The target was an HTH cro/C1-type domain-containing protein from Flavobacteriales.

Target sequence: MFTQEEIKGFKDELPLKGIQMIKSRTGISRPTIYKFLEGEEIRLHLAEKIWKEGWLIIQEMKEKRAELKRHAEEVLNKEY

Starting nanobody, numbered sequentially along the chain: QVQLVESGGGLVRTGGSLRLSCAASGSGVNTKIVKWYRQAPGLQREWIATIIGPGPVVYASSVEGRFTGSRENEETVYLYLNNLEPEDTAVYYCEVWDDSDEVYYWGQGTQVTVSS

Predicted structure:
């Protein structure tokens, strides 16, 4: 099961639209996702799906930000 | 500076088992997600498993049911390879993100060789 410290870390890393993205990927309702984020008990298989998709979303956003940053650096280095 | 070392590979017979280790450290290293890949000679790198925090492991269909990922601590994860087949022969890599450098790092890999 997930600790309160783990859930807090997850919440803090989730991007602004993270809850909507979790809902879209999992089909789990927003009220259930909010219950998980607040540490309330939900069914284990739902909690695991929210956790999995949430961390994948977090990492995907880090990857996308880094990719955009490197592209911007390439454009600036070519100087016009 | 990132230190990332895969280990535990070796020569085993068909049906055998191995435990691979991935040890990653460094000030910016983020092991919340650790990915395992393998690469056989002449083939493209194949994703095989993703270990997500203290929670679930996601597997490629080619290894599901035979391989098991686990996390020992913040620096170390394992990949248990069971019921190995000659087709599993490859160099196995783990991949981690570095928040400071904003890139993935891979180690030198660990060779797994499965004899018939």
């Amino acid at each position: 099961m997930f600790t309160q410290e783990e859930i807090k870390g997850f919440k803090d890393e989730l991007p602004l639209k993270g809850i909507q993205m979790i809902k879209s990927r999992t089909g789990i309702s927003r009220p259930t996702i909010y219950k998980f984020l607040e540490g309330e008990e939900i069914r284990l298989h739902l909690a695991e799906k929210i956790w999995k998709e949430g961390w994948l979303i977090i990492q995907e956003m880090k990857e996308k930000r880094a990719e955009l940053k490197r592209h911007a650096e390439e454009v600036l280095n070519k100087e016009y | 500076q990132v230190q990332l070392v895969e280990s535990g590979g070796g020569l085993v017979r068909t049906g055998g088992s191995l435990r691979l280790s991935c040890a990653a450290s460094g000030s910016g290293v983020n092991t919340k997600i650790v990915k395992w890949y393998r690469q056989a000679p002449g083939l493209q790198r194949e994703w095989i498993a993703t270990i997500i925090g203290p929670g679930p492991v996601v597997y490629a269909s080619s290894v599901e049911g035979r391989f098991t990922g686990s996390r020992e601590n913040e620096e170390t994860v394992y990949l248990y390879l069971n019921n190995l087949e000659p087709e599993d022969t490859a160099v196995y890599y783990c991949e981690v993100w570095d928040d400071s450098d904003e890139v993935y790092y891979w180690g030198q890999g660990t060779q797994v060789t499965v004899s018939s």

All structures and effects described here were computed rather than measured, and real binding may differ.

The first design, Glu102Leu in the nanobody's CDR3, was computed to be unfavorable compared with the starting sequence. Glu102 had formed a salt bridge with the target's Lys69 and a backbone hydrogen bond to its Arg70. With leucine there, the nanobody could not be placed reliably on the target, plausibly because a neutral side chain cannot pair with lysine's charge. The starting sequence remained the template, the best design so far and the basis for the next replacement.

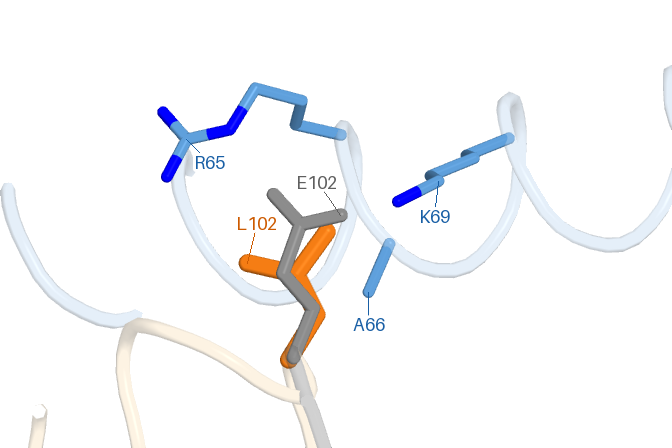
Glu102Leu, with the old side chain in gray, the new one in orange and target residues Arg65, Ala66 and Lys69 in blue. Dashes in these pictures mark polar contacts in a single prediction; the text follows the consensus of the predictions, so the two can differ.

Gly53His + Pro54Tyr, in CDR2, was a predicted gain. Gly53 had made no consistent contact, whereas His53 formed a backbone hydrogen bond to the target's Trp51. Pro54 had rested against that same tryptophan, and Tyr54 kept the contact while also reaching the target's Phe2 and Glu6. The loop seemed to benefit from covering more of this partly aromatic patch, although neither replacement could take the credit alone. Both entered the template.

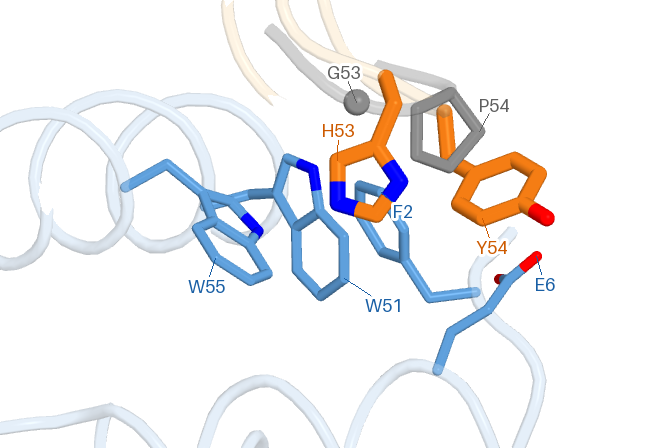
Gly53His + Pro54Tyr beside target residues Phe2, Glu6, Trp51 and Trp55.

In CDR3, Trp97Leu was predicted to be severely damaging. Trp97 had lain across a helical stretch of the target made up of Gln59, Lys62, Glu63 and Ala66, and the leucine design gave no convincing complex. A broad indole ring can cover the carbon-rich stems of long polar side chains, and leucine was probably too small to do the same.

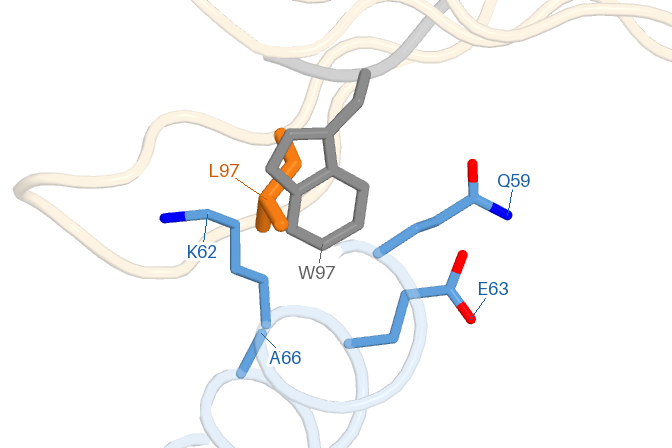
Trp97Leu with the target's Gln59, Lys62, Glu63 and Ala66.

With Tyr54Leu, the nanobody was predicted to bind more tightly, and leucine was carried forward. Tyr54 had touched the target's Phe2, Glu6 and Trp51, while Leu54 in this design touched just Glu6 and Trp51. The contacts alone did not explain the gain, though a smaller, more flexible hydrophobic side chain may have fitted more comfortably against the tryptophan.

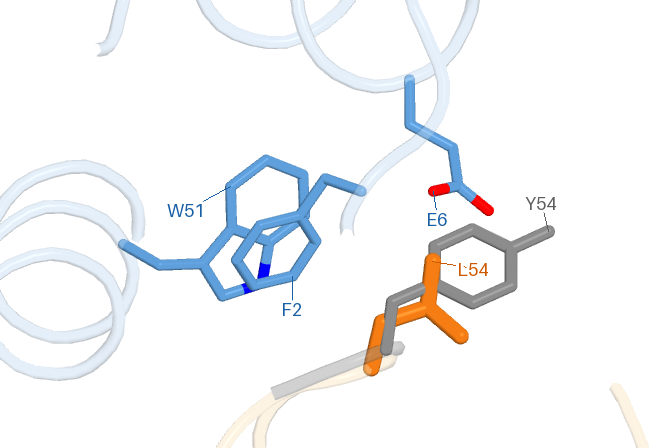
Tyr54Leu next to target residues Phe2, Glu6 and Trp51.

One position along CDR2, Gly55Ile was computed to be favorable. Glycine had only grazed the target's Trp51, but isoleucine nestled against its Phe2, Glu48, Trp51 and Lys52. Nearby, the nanobody's His53 gained contact with target Trp55, and its Pro56 shifted from target Lys52 to Glu48. The added packing apparently outweighed the loss of a salt bridge between nanobody Lys35 and target Glu63. Ile55 joined the template.

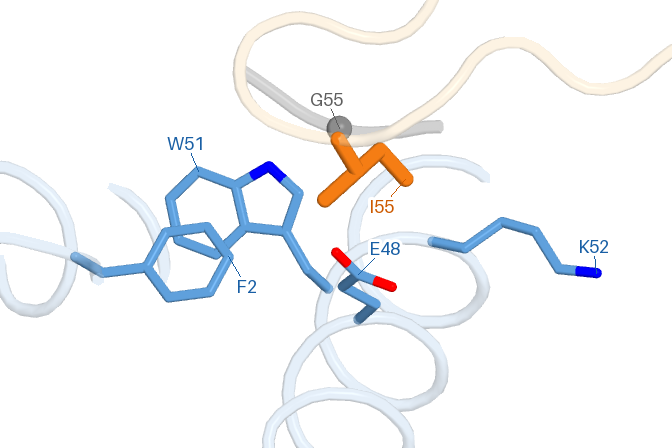
Gly55Ile among the target's Phe2, Glu48, Trp51 and Lys52.

Asp99Thr, in CDR3, brought a large predicted loss. Asp99 had formed a salt bridge with the target's Lys62, and with threonine no dependable binding arrangement emerged. Threonine is polar and similar in size but uncharged, which suggested that the negative charge was what mattered here.

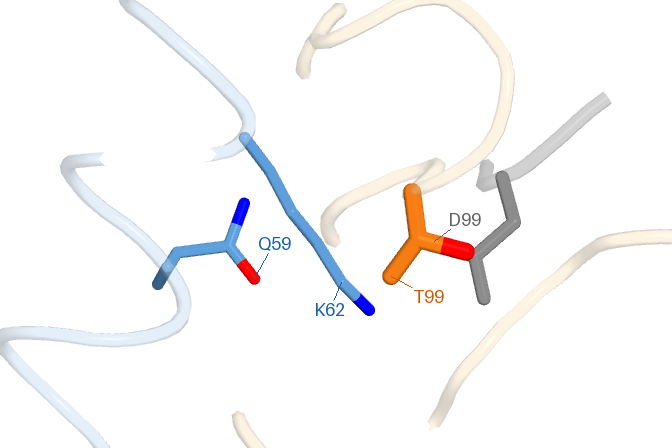
Asp99Thr overlaid on the template's pose, with target residues Gln59 and Lys62.

The Leu54Ile design was predicted to bind far more weakly. In the current template, Leu54 reached the target's Phe2, Glu6 and Trp51. Isoleucine kept Phe2 and Glu6 but lost Trp51, and the return of the salt bridge from nanobody Lys35 to target Glu63 did not compensate. Isoleucine branches closer to the backbone than leucine, a shape that may have kept it from the tryptophan.

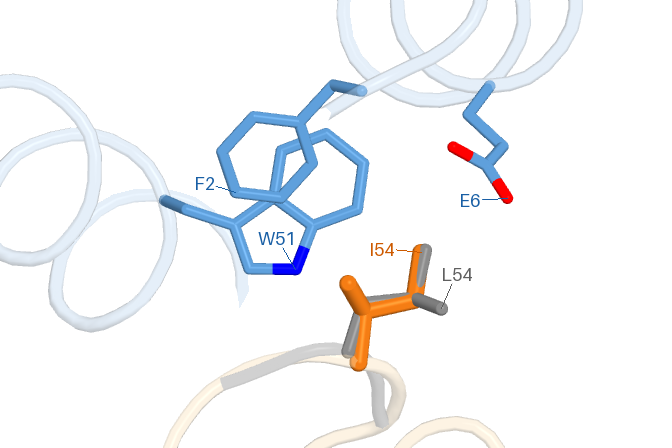
Leu54Ile alongside Phe2, Glu6 and Trp51 of the target.

Tyr104Phe, in CDR3, was computed to be strongly unfavorable. Tyr104 had both leaned against and hydrogen-bonded to the target's Gln59 and Glu63, whereas the phenylalanine design had no well-defined position on the target. Since this replacement removed only the hydroxyl group, the hydrogen bonds were the likely missing ingredient.

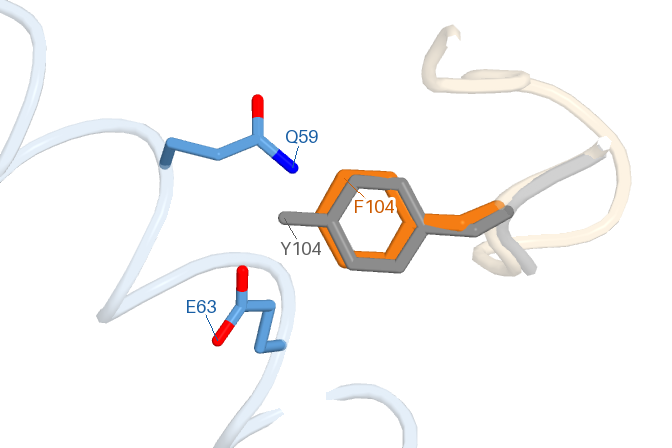
Tyr104Phe superimposed on the template's pose, near the target's Gln59 and Glu63.

Back in CDR2, Pro56Val was a large predicted loss. Pro56 had touched the target's Glu48, and valine extended this to Trp51 and Lys52, while nanobody Val58 also picked up target Lys52. However, the neighboring Ile55 lost its own contacts with the target's Glu48, Trp51 and Lys52. Proline restricts the backbone, so it may have served mainly to hold the loop in a shape that presented Ile55 well.

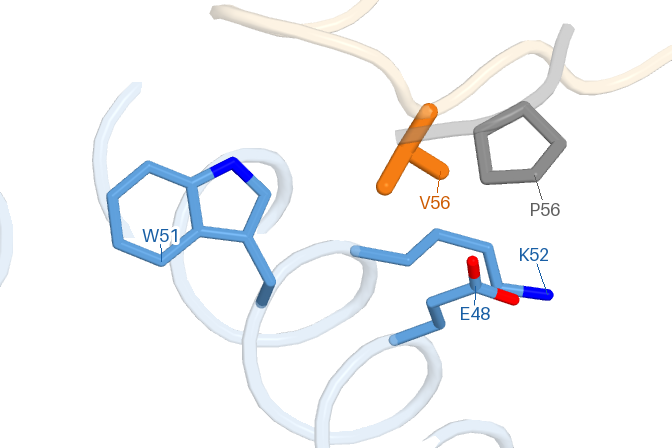
Pro56Val with target residues Glu48, Trp51 and Lys52.

Ile33Arg + Tyr104Phe, spanning CDR1 and CDR3, was predicted to be highly damaging. Ile33 had sat against the target's Trp55, Leu56 and Gln59, and Tyr104 had hydrogen-bonded to its Gln59 and Glu63. After both replacements, no credible complex was found. A long, charged arginine seemed ill suited to a largely hydrophobic patch, but Tyr104Phe had been just as disruptive to the pose by itself, so arginine's share was unknown.

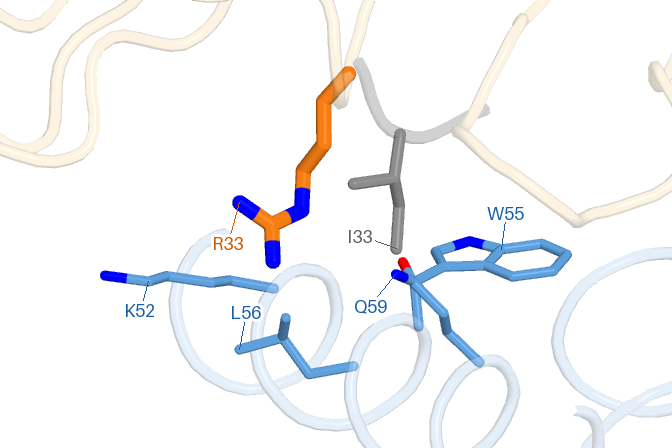
Ile33Arg facing the target's Lys52, Trp55, Leu56 and Gln59.

A nanobody carrying Tyr104Leu was predicted to bind much more weakly. Leucine still touched the target's Glu63, but tyrosine's hydrogen bonds and its packing against Gln59 were gone. Nanobody Trp97 also lost contact with that glutamine. Together with the phenylalanine result, this implied that hydrophobic bulk at position 104, aromatic or not, was no substitute for a ring bearing a hydroxyl.

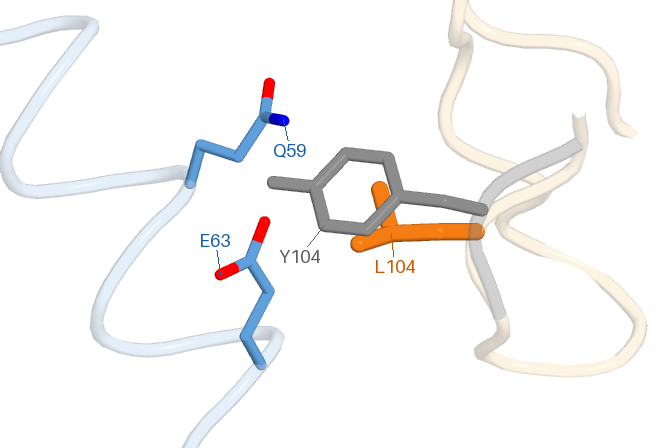
Tyr104Leu beside target residues Gln59 and Glu63.

The CDR2 pair Ile52Tyr + Leu54Phe was computed to be very unfavorable. Ile52 had fitted against the target's Lys52, Trp55 and Leu56, and Leu54 against its Phe2, Glu6 and Trp51. With rings at both positions, the nanobody's placement became uncertain. Position 54 had accommodated tyrosine earlier, making crowding at 52 the likelier cause, but this design could not separate the two.

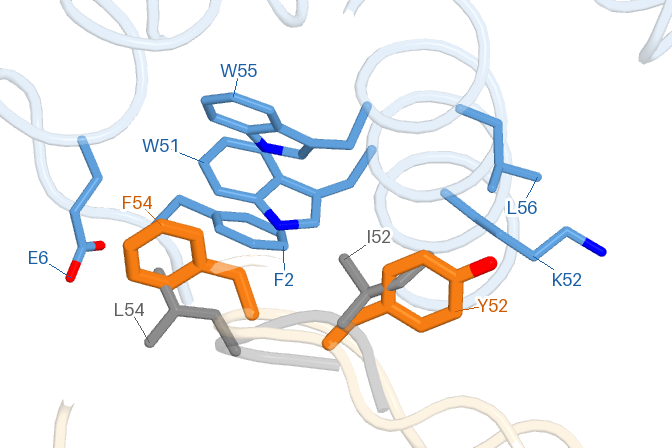
Ile52Tyr + Leu54Phe overlaid on the template's pose, with the target's Phe2, Glu6, Trp51, Lys52, Trp55 and Leu56.

Ile52Leu came out as a predicted loss. Leucine retained isoleucine's contact with the target's Lys52 but let go of Trp55 and Leu56, and nanobody His53 also parted from target Trp55. Size and hydrophobicity were nearly unchanged, so branching was the probable explanation, with a preference opposite to the one at position 54.

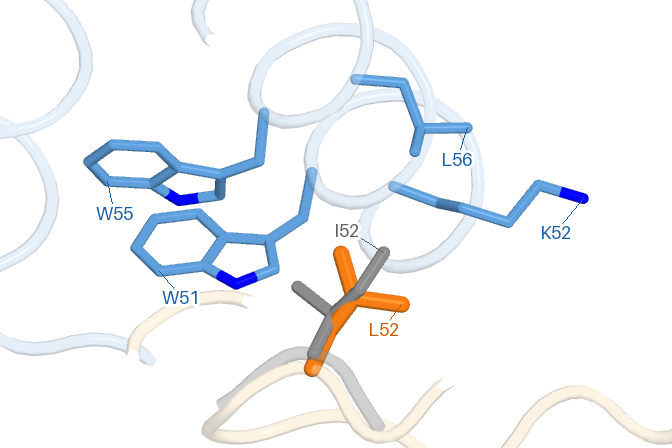
Ile52Leu near target residues Trp51, Lys52, Trp55 and Leu56.

His53Gly, which restored the starting residue, was predicted to be severely damaging. His53 had made a backbone hydrogen bond to the target's Trp51 and rested against both Trp51 and Trp55. The glycine design yielded no trustworthy complex. Histidine therefore mattered in its own right in this template, perhaps through its packing on the tryptophans, or because glycine left the loop too flexible.

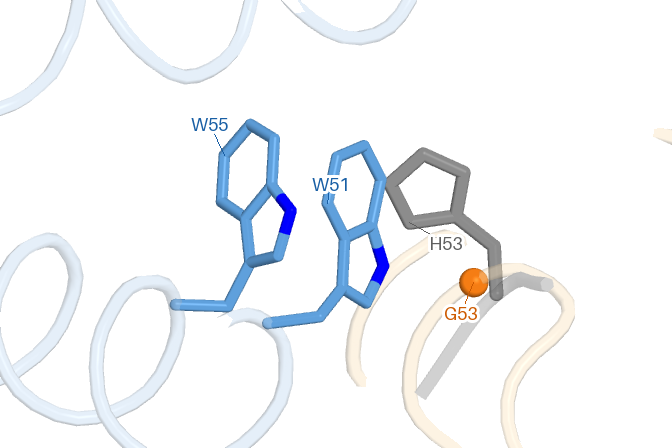
His53Gly placed on the template's pose, next to the target's Trp51 and Trp55.

For Trp97Tyr, in CDR3, the predicted loss was large. Where tryptophan had spanned the target's Gln59, Lys62, Glu63 and Ala66, tyrosine left the binding mode unresolved. As leucine had also fared badly, the position appeared to need the breadth of tryptophan's fused rings, beyond simple hydrophobic or aromatic character.

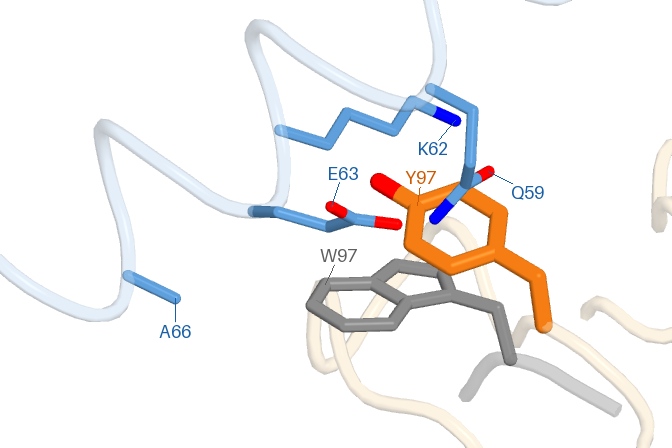
Trp97Tyr superimposed on the template's pose, with target residues Gln59, Lys62, Glu63 and Ala66.

Ile52Trp, in CDR2, was computed to be strongly unfavorable. Isoleucine's fit against the target's Lys52, Trp55 and Leu56 gave way to a complex that could not be modelled with confidence. Tryptophan was probably too bulky for the space, in keeping with the suspicion raised by the design that had tyrosine here.

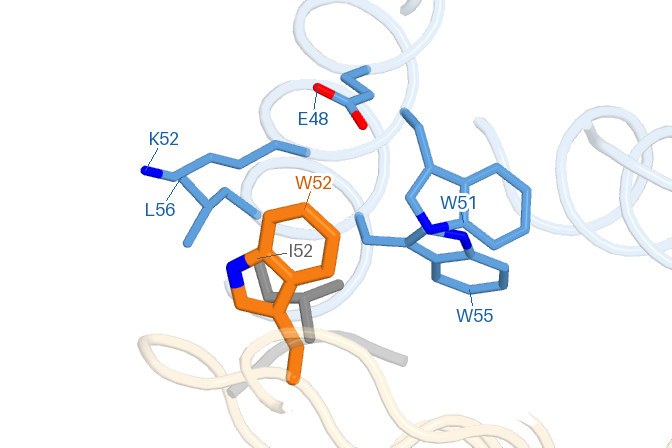
Ile52Trp among the target's Glu48, Trp51, Lys52, Trp55 and Leu56.

With Ile33Thr in CDR1, the nanobody was predicted to bind far more weakly. Threonine kept the target's Gln59 but lost its hydrophobic Trp55 and Leu56. The effects spread: nanobody Lys32 lost target Trp55, nanobody Ile52 traded target Lys52 for Gln59, and the backbone hydrogen bond to target Trp51 passed from His53 to Leu54. Nanobody Lys35 regained its salt bridge with target Glu63, again without a rescue. The smaller, more polar side chain seemed to have loosened the hydrophobic center of the interface.

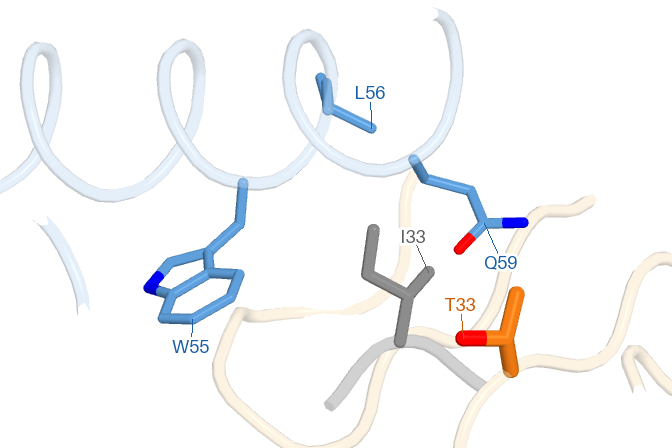
Ile33Thr alongside target residues Trp55, Leu56 and Gln59.

Ile55Gln, in CDR2, was predicted to be highly damaging. Glutamine still lay against the target's Glu48, Trp51 and Lys52, and even added a hydrogen bond to the Glu48 backbone, but it no longer touched Phe2. The nanobody's Ile33 and Ile52 both lost target Trp55, and Ile52 lost target Lys52 as well. The new polar bond was apparently a poor exchange for that packing.

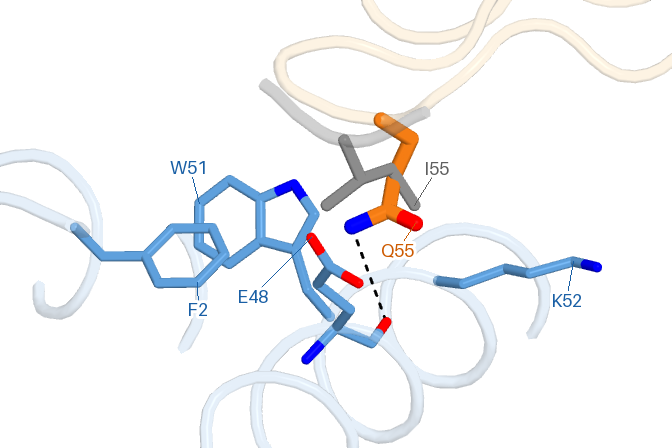
Ile55Gln with the target's Phe2, Glu48, Trp51 and Lys52.

The best design overall carried Gly53His + Pro54Leu + Gly55Ile relative to the starting nanobody. It was computed to be far more favorable than the start, and its interface was predicted with confidence.

Final sequence: QVQLVESGGGLVRTGGSLRLSCAASGSGVNTKIVKWYRQAPGLQREWIATIIHLIPVVYASSVEGRFTGSRENEETVYLYLNNLEPEDTAVYYCEVWDDSDEVYYWGQGTQVTVSS

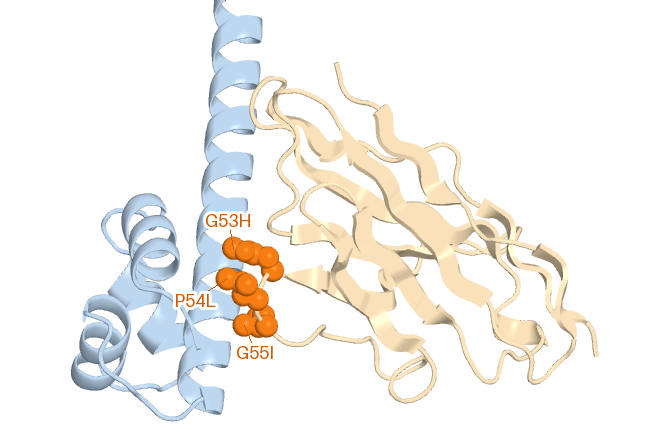
The whole final complex, with the target in pale blue, the nanobody in pale orange and the side chains that differ from the start as orange spheres.

Against this target, the predictions favored a closely fitted, largely hydrophobic surface over its Phe2, Trp51, Trp55 and Leu56. The gains all came in the nanobody's CDR2: histidine at 53 against the tryptophans, leucine at 54 and isoleucine at 55. These worked alongside the nanobody's Ile33 and Ile52, with Lys32 also touching the patch and Pro56 probably setting the loop's shape.

Along the target's more polar stretch, from Gln59 to Arg70, the predictions favored keeping CDR3 as it began. That meant a broad tryptophan at 97, acidic side chains at 99 and 102 opposite the target's Lys62 and Lys69, and a tyrosine at 104 to hydrogen-bond with its Gln59 and Glu63.

The nanobody replacements predicted to be worth avoiding were those that removed these charges or the tyrosine hydroxyl, shrank Trp97, put a large ring at 52, made 33 or 55 polar, returned 53 to glycine or exchanged Pro56 for valine. Even swapping leucine and isoleucine at 52 or 54 was computed to be unfavorable, suggesting that this surface called for hydrophobic side chains of a particular shape.